# Mutations in a nanobody directed at a Spo0A homolog

A leucine projecting from a helix lay at the centre of the site, ringed by side chains of the starting nanobody. It belonged to the target, the stage 0 sporulation protein A (Spo0A) homolog from Desulfitobacteriaceae. Every structure and binding effect described here was computed, and none was measured.

Target sequence: MLTAGLNISLCDDGALQRAYVKLIIQDYESRCGVRFNLYEFSSGEELLEKFNENPNLFDLFFLDHRMKKITGLEAASSIRQRNKACHIVFITASEEQEDFAAVSPLRVLNKPAQPAAIWDILDKVSAEKVSCSHSG

Starting nanobody: EVQLVESGGGLVQPGRSLTLSCAASGFISGGSLMGWYRQAPGKQRELVAAIYSRLSTVADSVKGRFTISRDNAKNSIYLQMNSLRPEDTALYYCARVDFPPEQYPLPVWGQGTQVTVSS

Residues are numbered sequentially along each chain, without an antibody numbering scheme. The central leucine, target Leu16, met the binder's Leu33 (CDR1), Tyr37 and Leu47 (framework), and Val97 (CDR3). CDR2 lay farther along the helix, over target Tyr20, Leu23 and Asp27. Each mutant was made from the best nanobody so far, called the parent sequence.

## 1. Positions 35 and 99

With isoleucine in place of Gly35 (CDR1) and tryptophan in place of Phe99 (CDR3), predicted affinity fell sharply. Gly35 had grazed target Leu16, and Phe99 had rested on target Pro112. The mutant could not be placed reliably. Both mutations added bulk, so crowding at either position was plausible.

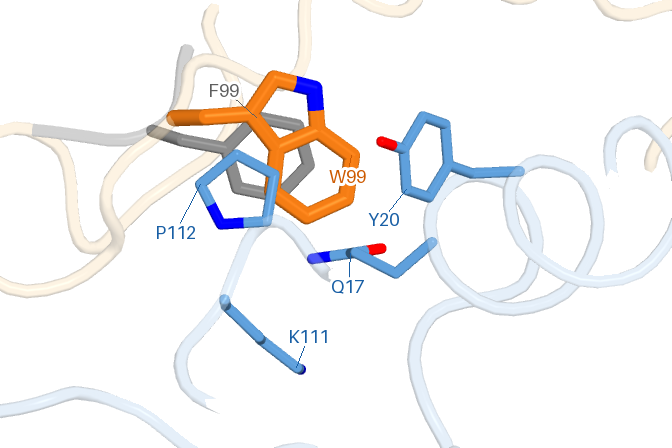
Tryptophan (orange) in place of Phe99 (gray), overlaid on the parent pose, with target Gln17, Tyr20, Lys111 and Pro112 in blue. Only one of the repeated predictions is pictured each time, with dashes for its possible hydrogen bonds; the text goes by what most predictions agree on, which may be fewer bonds.

## 2. Positions 52 and 97

Arginine in place of Tyr52 (CDR2), with isoleucine in place of Val97, was predicted to be severely damaging. Tyr52 had lain against target Tyr20, and Val97 against target Leu16 and Gln17. No dependable complex emerged. A flexible, charged side chain may have been a poor substitute for an aromatic ring, although the mutations were not separated.

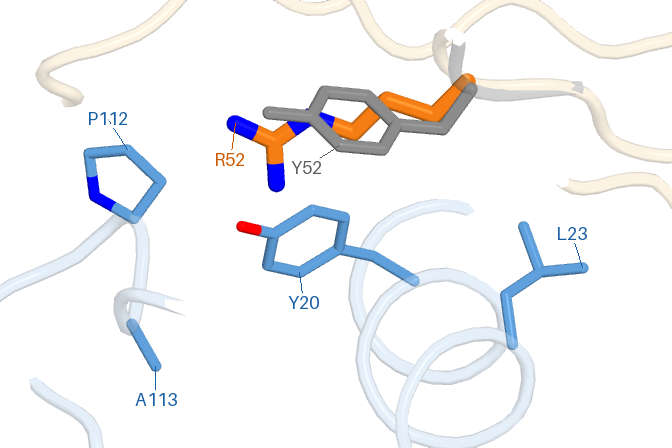
Arginine in place of Tyr52, overlaid on the parent pose near target Tyr20, Leu23 and Pro112.

## 3. Positions 52 and 57

Methionine in place of Tyr52 and phenylalanine in place of Thr57, both in CDR2, greatly lowered predicted affinity. The original residues had covered target Tyr20 and Leu23, respectively, and the mutant's position was uncertain. Hydrophobicity alone apparently did not satisfy this stretch of helix.

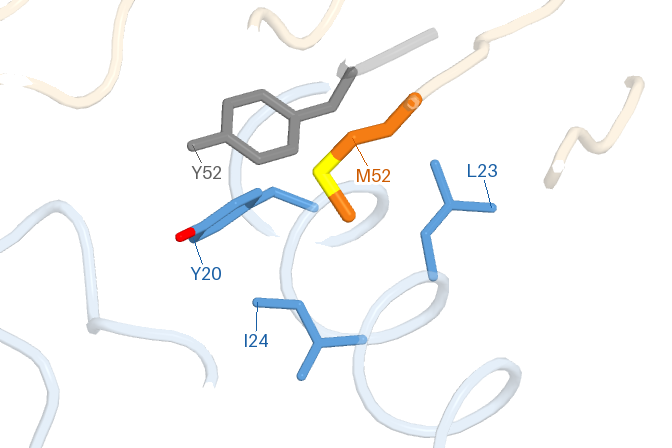
Methionine in place of Tyr52, beside target Tyr20, Leu23 and Ile24.

## 4. Positions 97 and 99

Isoleucine in place of Val97 and leucine in place of Phe99 were predicted to be tolerated, with no clear gain. Ile97 kept the contacts with target Leu16 and Gln17, while Leu99 still reached target Pro112, as might be expected of exchanges among nonpolar residues. The parent sequence was retained.

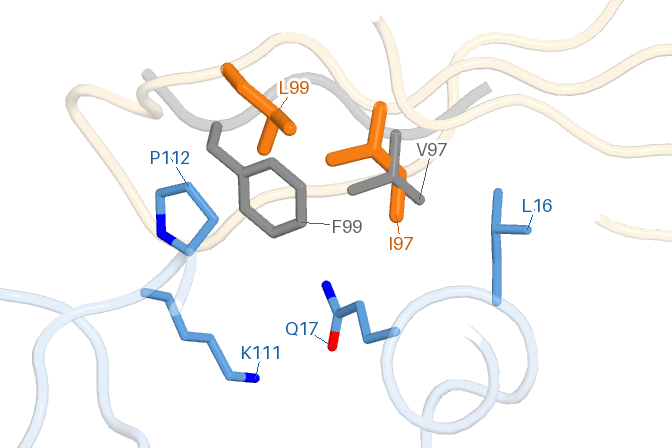
Isoleucine in place of Val97 and leucine in place of Phe99, with target Leu16, Gln17, Lys111 and Pro112.

## 5. Positions 35 and 104

Alanine in place of Gly35, together with lysine in place of Tyr104 (CDR3), was predicted to be damaging. Alanine touched target Leu16 as lightly as glycine had. Tyr104 had leaned on target Arg66, whereas lysine found no lasting partner, and the nanobody shifted. Either the added methyl group or the new charge could have been responsible.

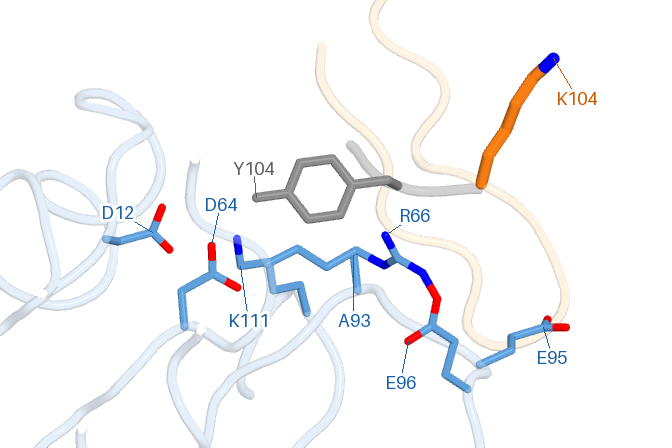
Lysine in place of Tyr104, among target residues including Asp64, Arg66, Glu95 and Lys111.

## 6. Positions 52 and 57

When the binder carried arginine in place of Tyr52 and serine in place of Thr57, predicted affinity fell steeply. The replaced side chains had met target Tyr20 and Leu23. Without a trustworthy model of the new complex, the loss could not be traced to particular contacts.

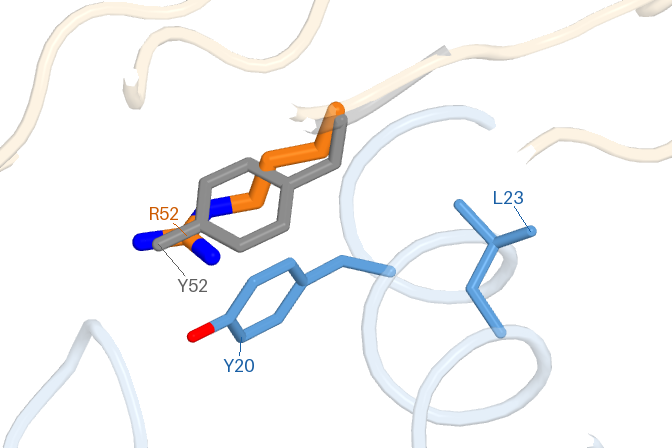
Arginine in place of Tyr52, superimposed on the parent pose beside target Tyr20 and Leu23.

## 7. Positions 97 and 100

With isoleucine in place of Val97 and threonine in place of Pro100, both in CDR3, predicted affinity rose. Ile97 met target Leu16 and Gln17 just as valine had, and neither residue at position 100 engaged the target consistently. The contacts therefore left the gain unexplained, though fuller packing or a less constrained loop was possible. Both mutations entered the parent sequence.

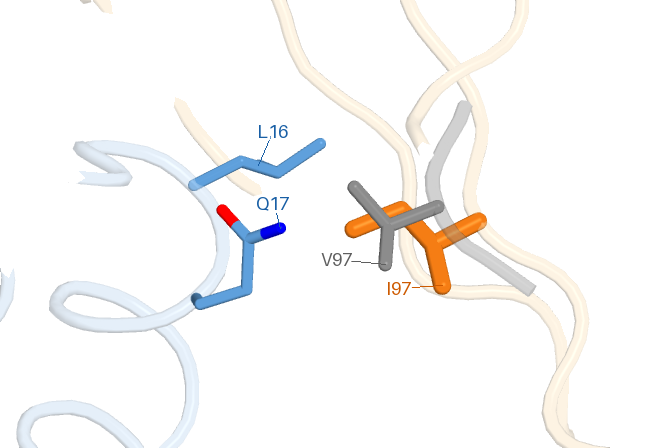
Isoleucine in place of Val97, with target Leu16 and Gln17.

## 8. Position 56

Threonine in place of Ser56 (CDR2) was predicted to be advantageous. Both residues only brushed target Leu23. Elsewhere, a backbone hydrogen bond from binder Pro105 to target Gln17, also seen in the starting design, reappeared. The benefit may have been indirect, with the branched threonine steadying CDR2. Thr56 was carried forward.

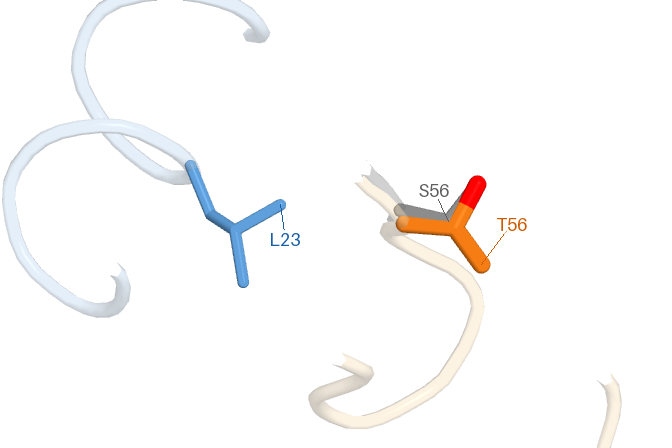
Threonine in place of Ser56, near target Leu23.

## 9. Position 55

Glycine in place of Leu55 (CDR2) caused a large fall in predicted affinity. Leucine had lain across target Leu23 and Asp27, and without it no credible binding arrangement was found. As the only mutation, it accounted for the loss, probably by removing nonpolar packing and loosening the loop.

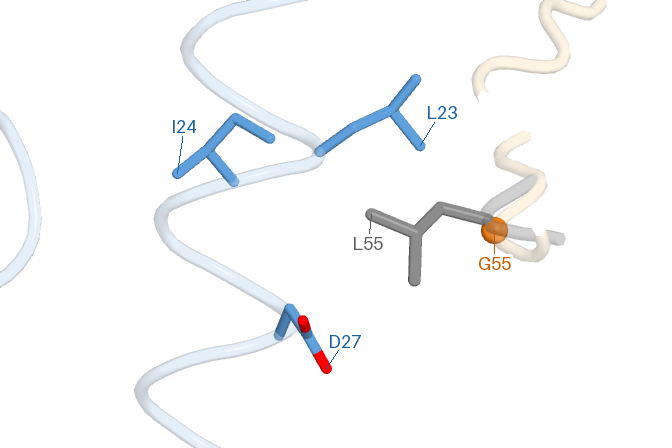
Glycine in place of Leu55, overlaid on the parent pose with target Leu23, Ile24 and Asp27.

## 10. Positions 35 and 50

Tyrosine in place of Gly35 and asparagine in place of Ala50 (CDR2) were predicted to be highly damaging. Both small residues had skimmed target Leu16, and Ala50 also approached target Ala19 and Leu23. The mutant had no well-defined placement. Larger side chains may have filled space that the target helix needed.

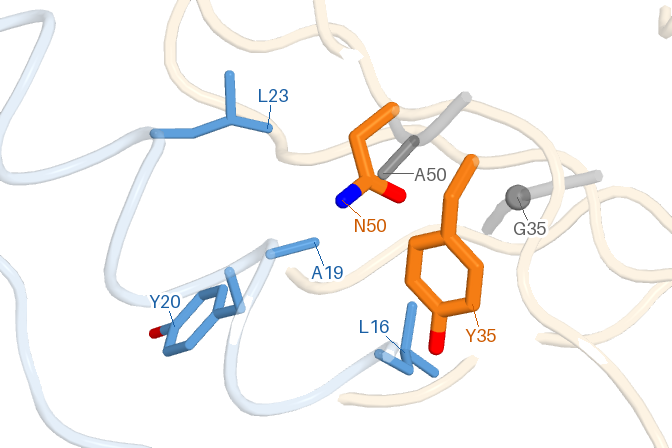
Tyrosine in place of Gly35 and asparagine in place of Ala50, with target Leu16, Ala19, Tyr20 and Leu23.

## 11. Positions 52 and 103

Given arginine in place of Tyr52 and glycine in place of Gln103 (CDR3), predicted affinity fell far below that of the parent sequence. Arg52 exchanged tyrosine's contact with target Tyr20 for one with target Leu23 and a salt bridge to target Asp27. Gly103 made a backbone hydrogen bond to target Gln17, where glutamine had had no regular partner.

The nanobody also moved: its Leu55 reached target Gln26, and its Thr57 met target Ala19 and hydrogen-bonded to target Lys22. Framework Tyr37, however, lost its hold on target Ala15 and Leu16, including a hydrogen bond to the Leu16 backbone. The new polar contacts apparently did not compensate.

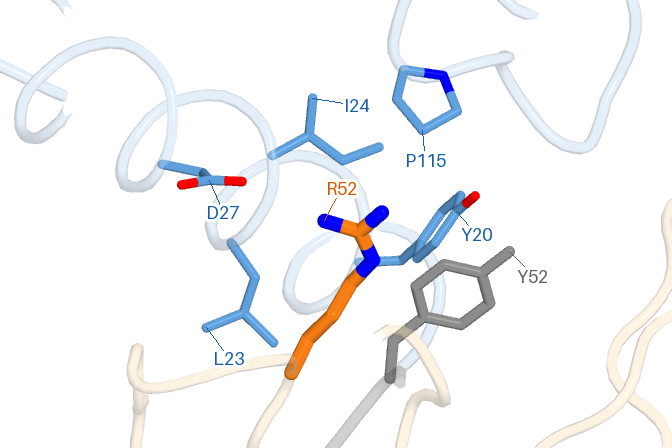
Arginine in place of Tyr52, with target Tyr20, Leu23, Ile24 and Asp27.

## 12. Positions 55 and 96

Threonine in place of Leu55, with serine in place of Arg96 (CDR3), was predicted to be strongly damaging. Thr55 hydrogen-bonded to the backbone of target Leu23, the residue leucine had packed against, and touched target Gln26 and Asp27. Ser96 lost arginine's faint contact with target Leu16.

In the displaced complex, binder Tyr52 gained target Leu23 and Ile24, but binder Tyr37 and Leu47 parted from target Ala15, and the Tyr37 hydrogen bond broke. As in mutant 11, gains around CDR2 seemed to come at the framework's expense.

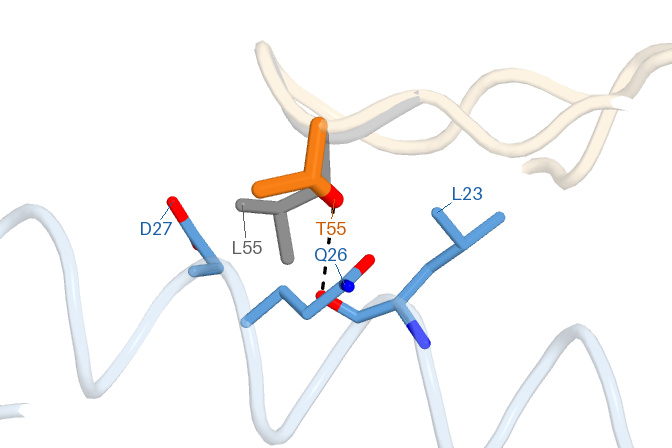
Threonine in place of Leu55, with the parent overlaid on the mutant pose near target Leu23, Gln26 and Asp27.

## 13. Positions 52 and 57

Arginine in place of Tyr52 and serine in place of Thr57, now on the updated parent sequence, again lowered predicted affinity sharply. The parent's contacts with target Tyr20 and Leu23 gave way to an unresolved complex. The mutations adopted since mutant 6 had not rescued this pair.

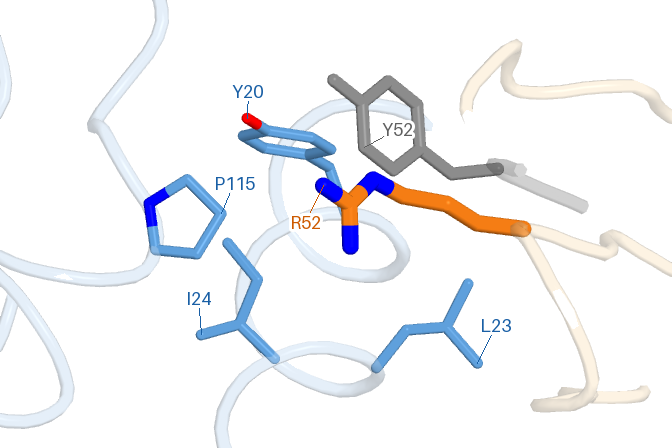
Arginine in place of Tyr52, near target Tyr20, Leu23, Ile24 and Pro115.

## 14. Positions 54 and 104

Aspartate in place of Arg54 (CDR2) and proline in place of Tyr104 left predicted affinity essentially unchanged. Neither arginine nor aspartate had a persistent contact in this comparison, although Arg54 had started near the like-charged target Arg31. Tyr104 by now only grazed target Arg66 and Ala93, so proline, which made no stable contact, probably gave up little. Neither mutation was kept.

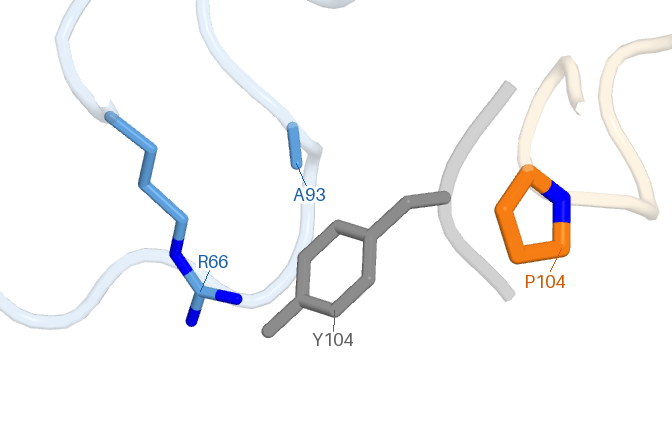
Proline in place of Tyr104, with target Arg66 and Ala93.

## 15. Positions 57 and 105

Serine in place of Thr57 and glutamate in place of Pro105 (CDR3) were predicted to be advantageous. Glu105 preserved the backbone hydrogen bond to target Gln17 and formed a salt bridge with target Lys111, on which proline had simply rested. Ser57 traded threonine's packing against target Leu23 for glancing contacts with that residue and target Gln26. Binder Tyr52 additionally reached target Ile24, and binder Tyr104 settled against target Lys111.

Charge pairing offered the simplest explanation, but the smaller serine may also have helped CDR2 settle. Both mutations joined the parent sequence.

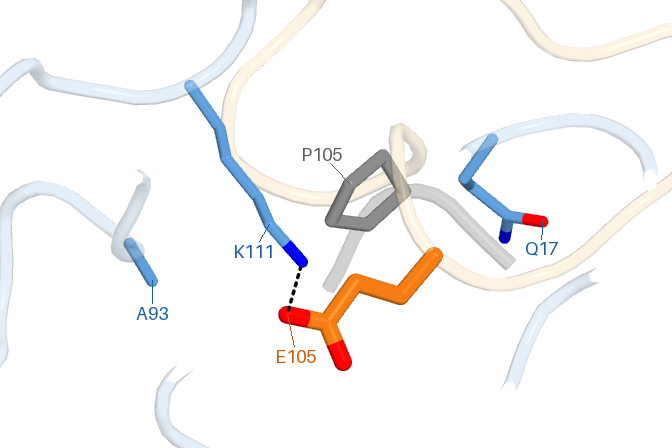
Glutamate in place of Pro105, with target Gln17, Ala93 and Lys111.

## 16. Positions 52 and 55

With arginine in place of Tyr52 and glycine in place of Leu55, predicted affinity fell heavily. Tyr52 had covered target Tyr20 and Ile24, and Leu55 target Leu23 and Asp27. No convincing complex remained. The glycine alone might have sufficed, as in mutant 9.

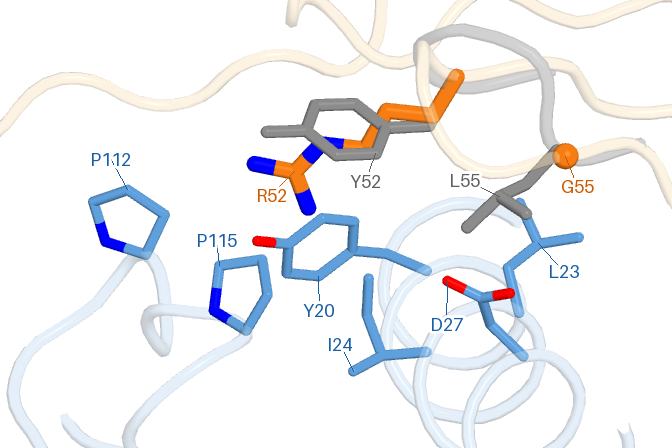
Arginine in place of Tyr52 and glycine in place of Leu55, overlaid on the parent pose with target Tyr20, Leu23, Ile24 and Asp27.

## 17. Positions 53 and 107

Tyrosines in place of Ser53 (CDR2) and Pro107 (CDR3) were predicted to be very damaging. Neither original residue had engaged the target steadily; Tyr53 did not either, but Tyr107 reached target Leu16. Binder Phe99 left target Tyr20 and met target Lys111, while binder Tyr52 and Tyr104 lost target Ile24 and Lys111, respectively. Binder Glu105 gained a hydrogen bond to target Gln17 but approached the similarly negative target Asp12. The rearrangement seemed to cost more than the added contacts supplied.

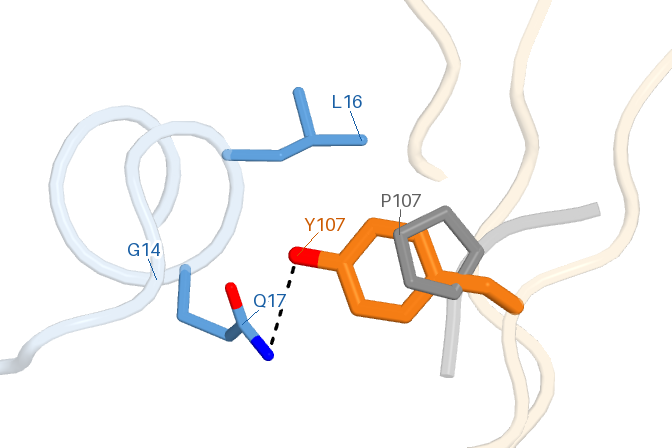
Tyrosine in place of Pro107, beside target Gly14, Leu16 and Gln17.

## 18. Positions 52 and 101

Arginine in place of Tyr52, paired with serine in place of Pro101 (CDR3), brought a steep fall in predicted affinity. Arg52 stayed against target Tyr20 but no longer reached target Ile24. Position 101 had no lasting contact before or after. This pointed to the missing aromatic ring, although a change in CDR3 shape could not be excluded.

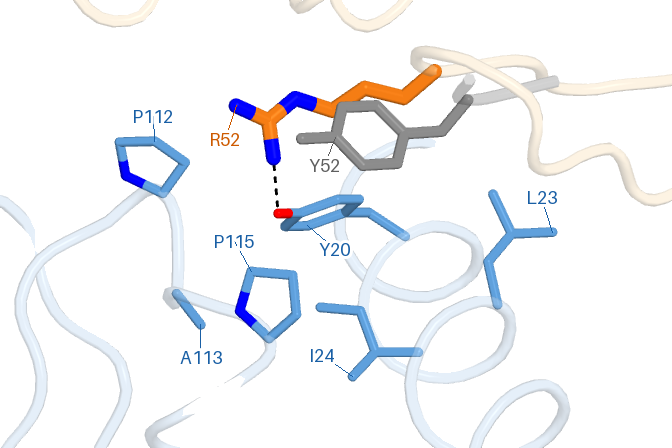
Arginine in place of Tyr52, with target Tyr20, Leu23, Ile24 and Pro112.

## The resulting interface

Mutant 15 was the best design overall, with predicted affinity far above that of the starting nanobody. It carried threonine in place of Ser56, serine in place of Thr57, isoleucine in place of Val97, threonine in place of Pro100 and glutamate in place of Pro105.

Final nanobody: EVQLVESGGGLVQPGRSLTLSCAASGFISGGSLMGWYRQAPGKQRELVAAIYSRLTSVADSVKGRFTISRDNAKNSIYLQMNSLRPEDTALYYCARIDFTPEQYELPVWGQGTQVTVSS

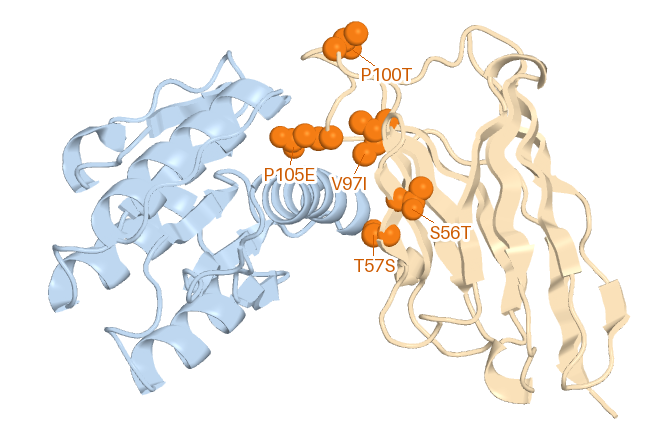
The final complex, with the target pale blue, the binder pale orange and side chains differing from the start as orange spheres.

The predictions favored a largely nonpolar cradle for target Leu16, built from binder Leu33, Tyr37, Leu47 and a branched aliphatic residue at 97, with Tyr37 also hydrogen-bonding to the target backbone. Farther along the helix, they favored binder Tyr52 against target Tyr20 and Ile24, and binder Leu55 against target Leu23 and Asp27, with threonine at 56. At the target's Lys111 and Pro112, the preferred design offered hydrophobic packing from position 99 and a negative charge from 105, while its Tyr104 appeared less essential.

The predictions argued against glycine at binder position 55. Every mutant that replaced binder Tyr52 or enlarged binder Gly35 or Ala50 also fared worse, although none of those mutations was tested alone. New contacts were likewise disfavored when they accompanied disrupted loop packing or drew the framework away from target Ala15 and Leu16.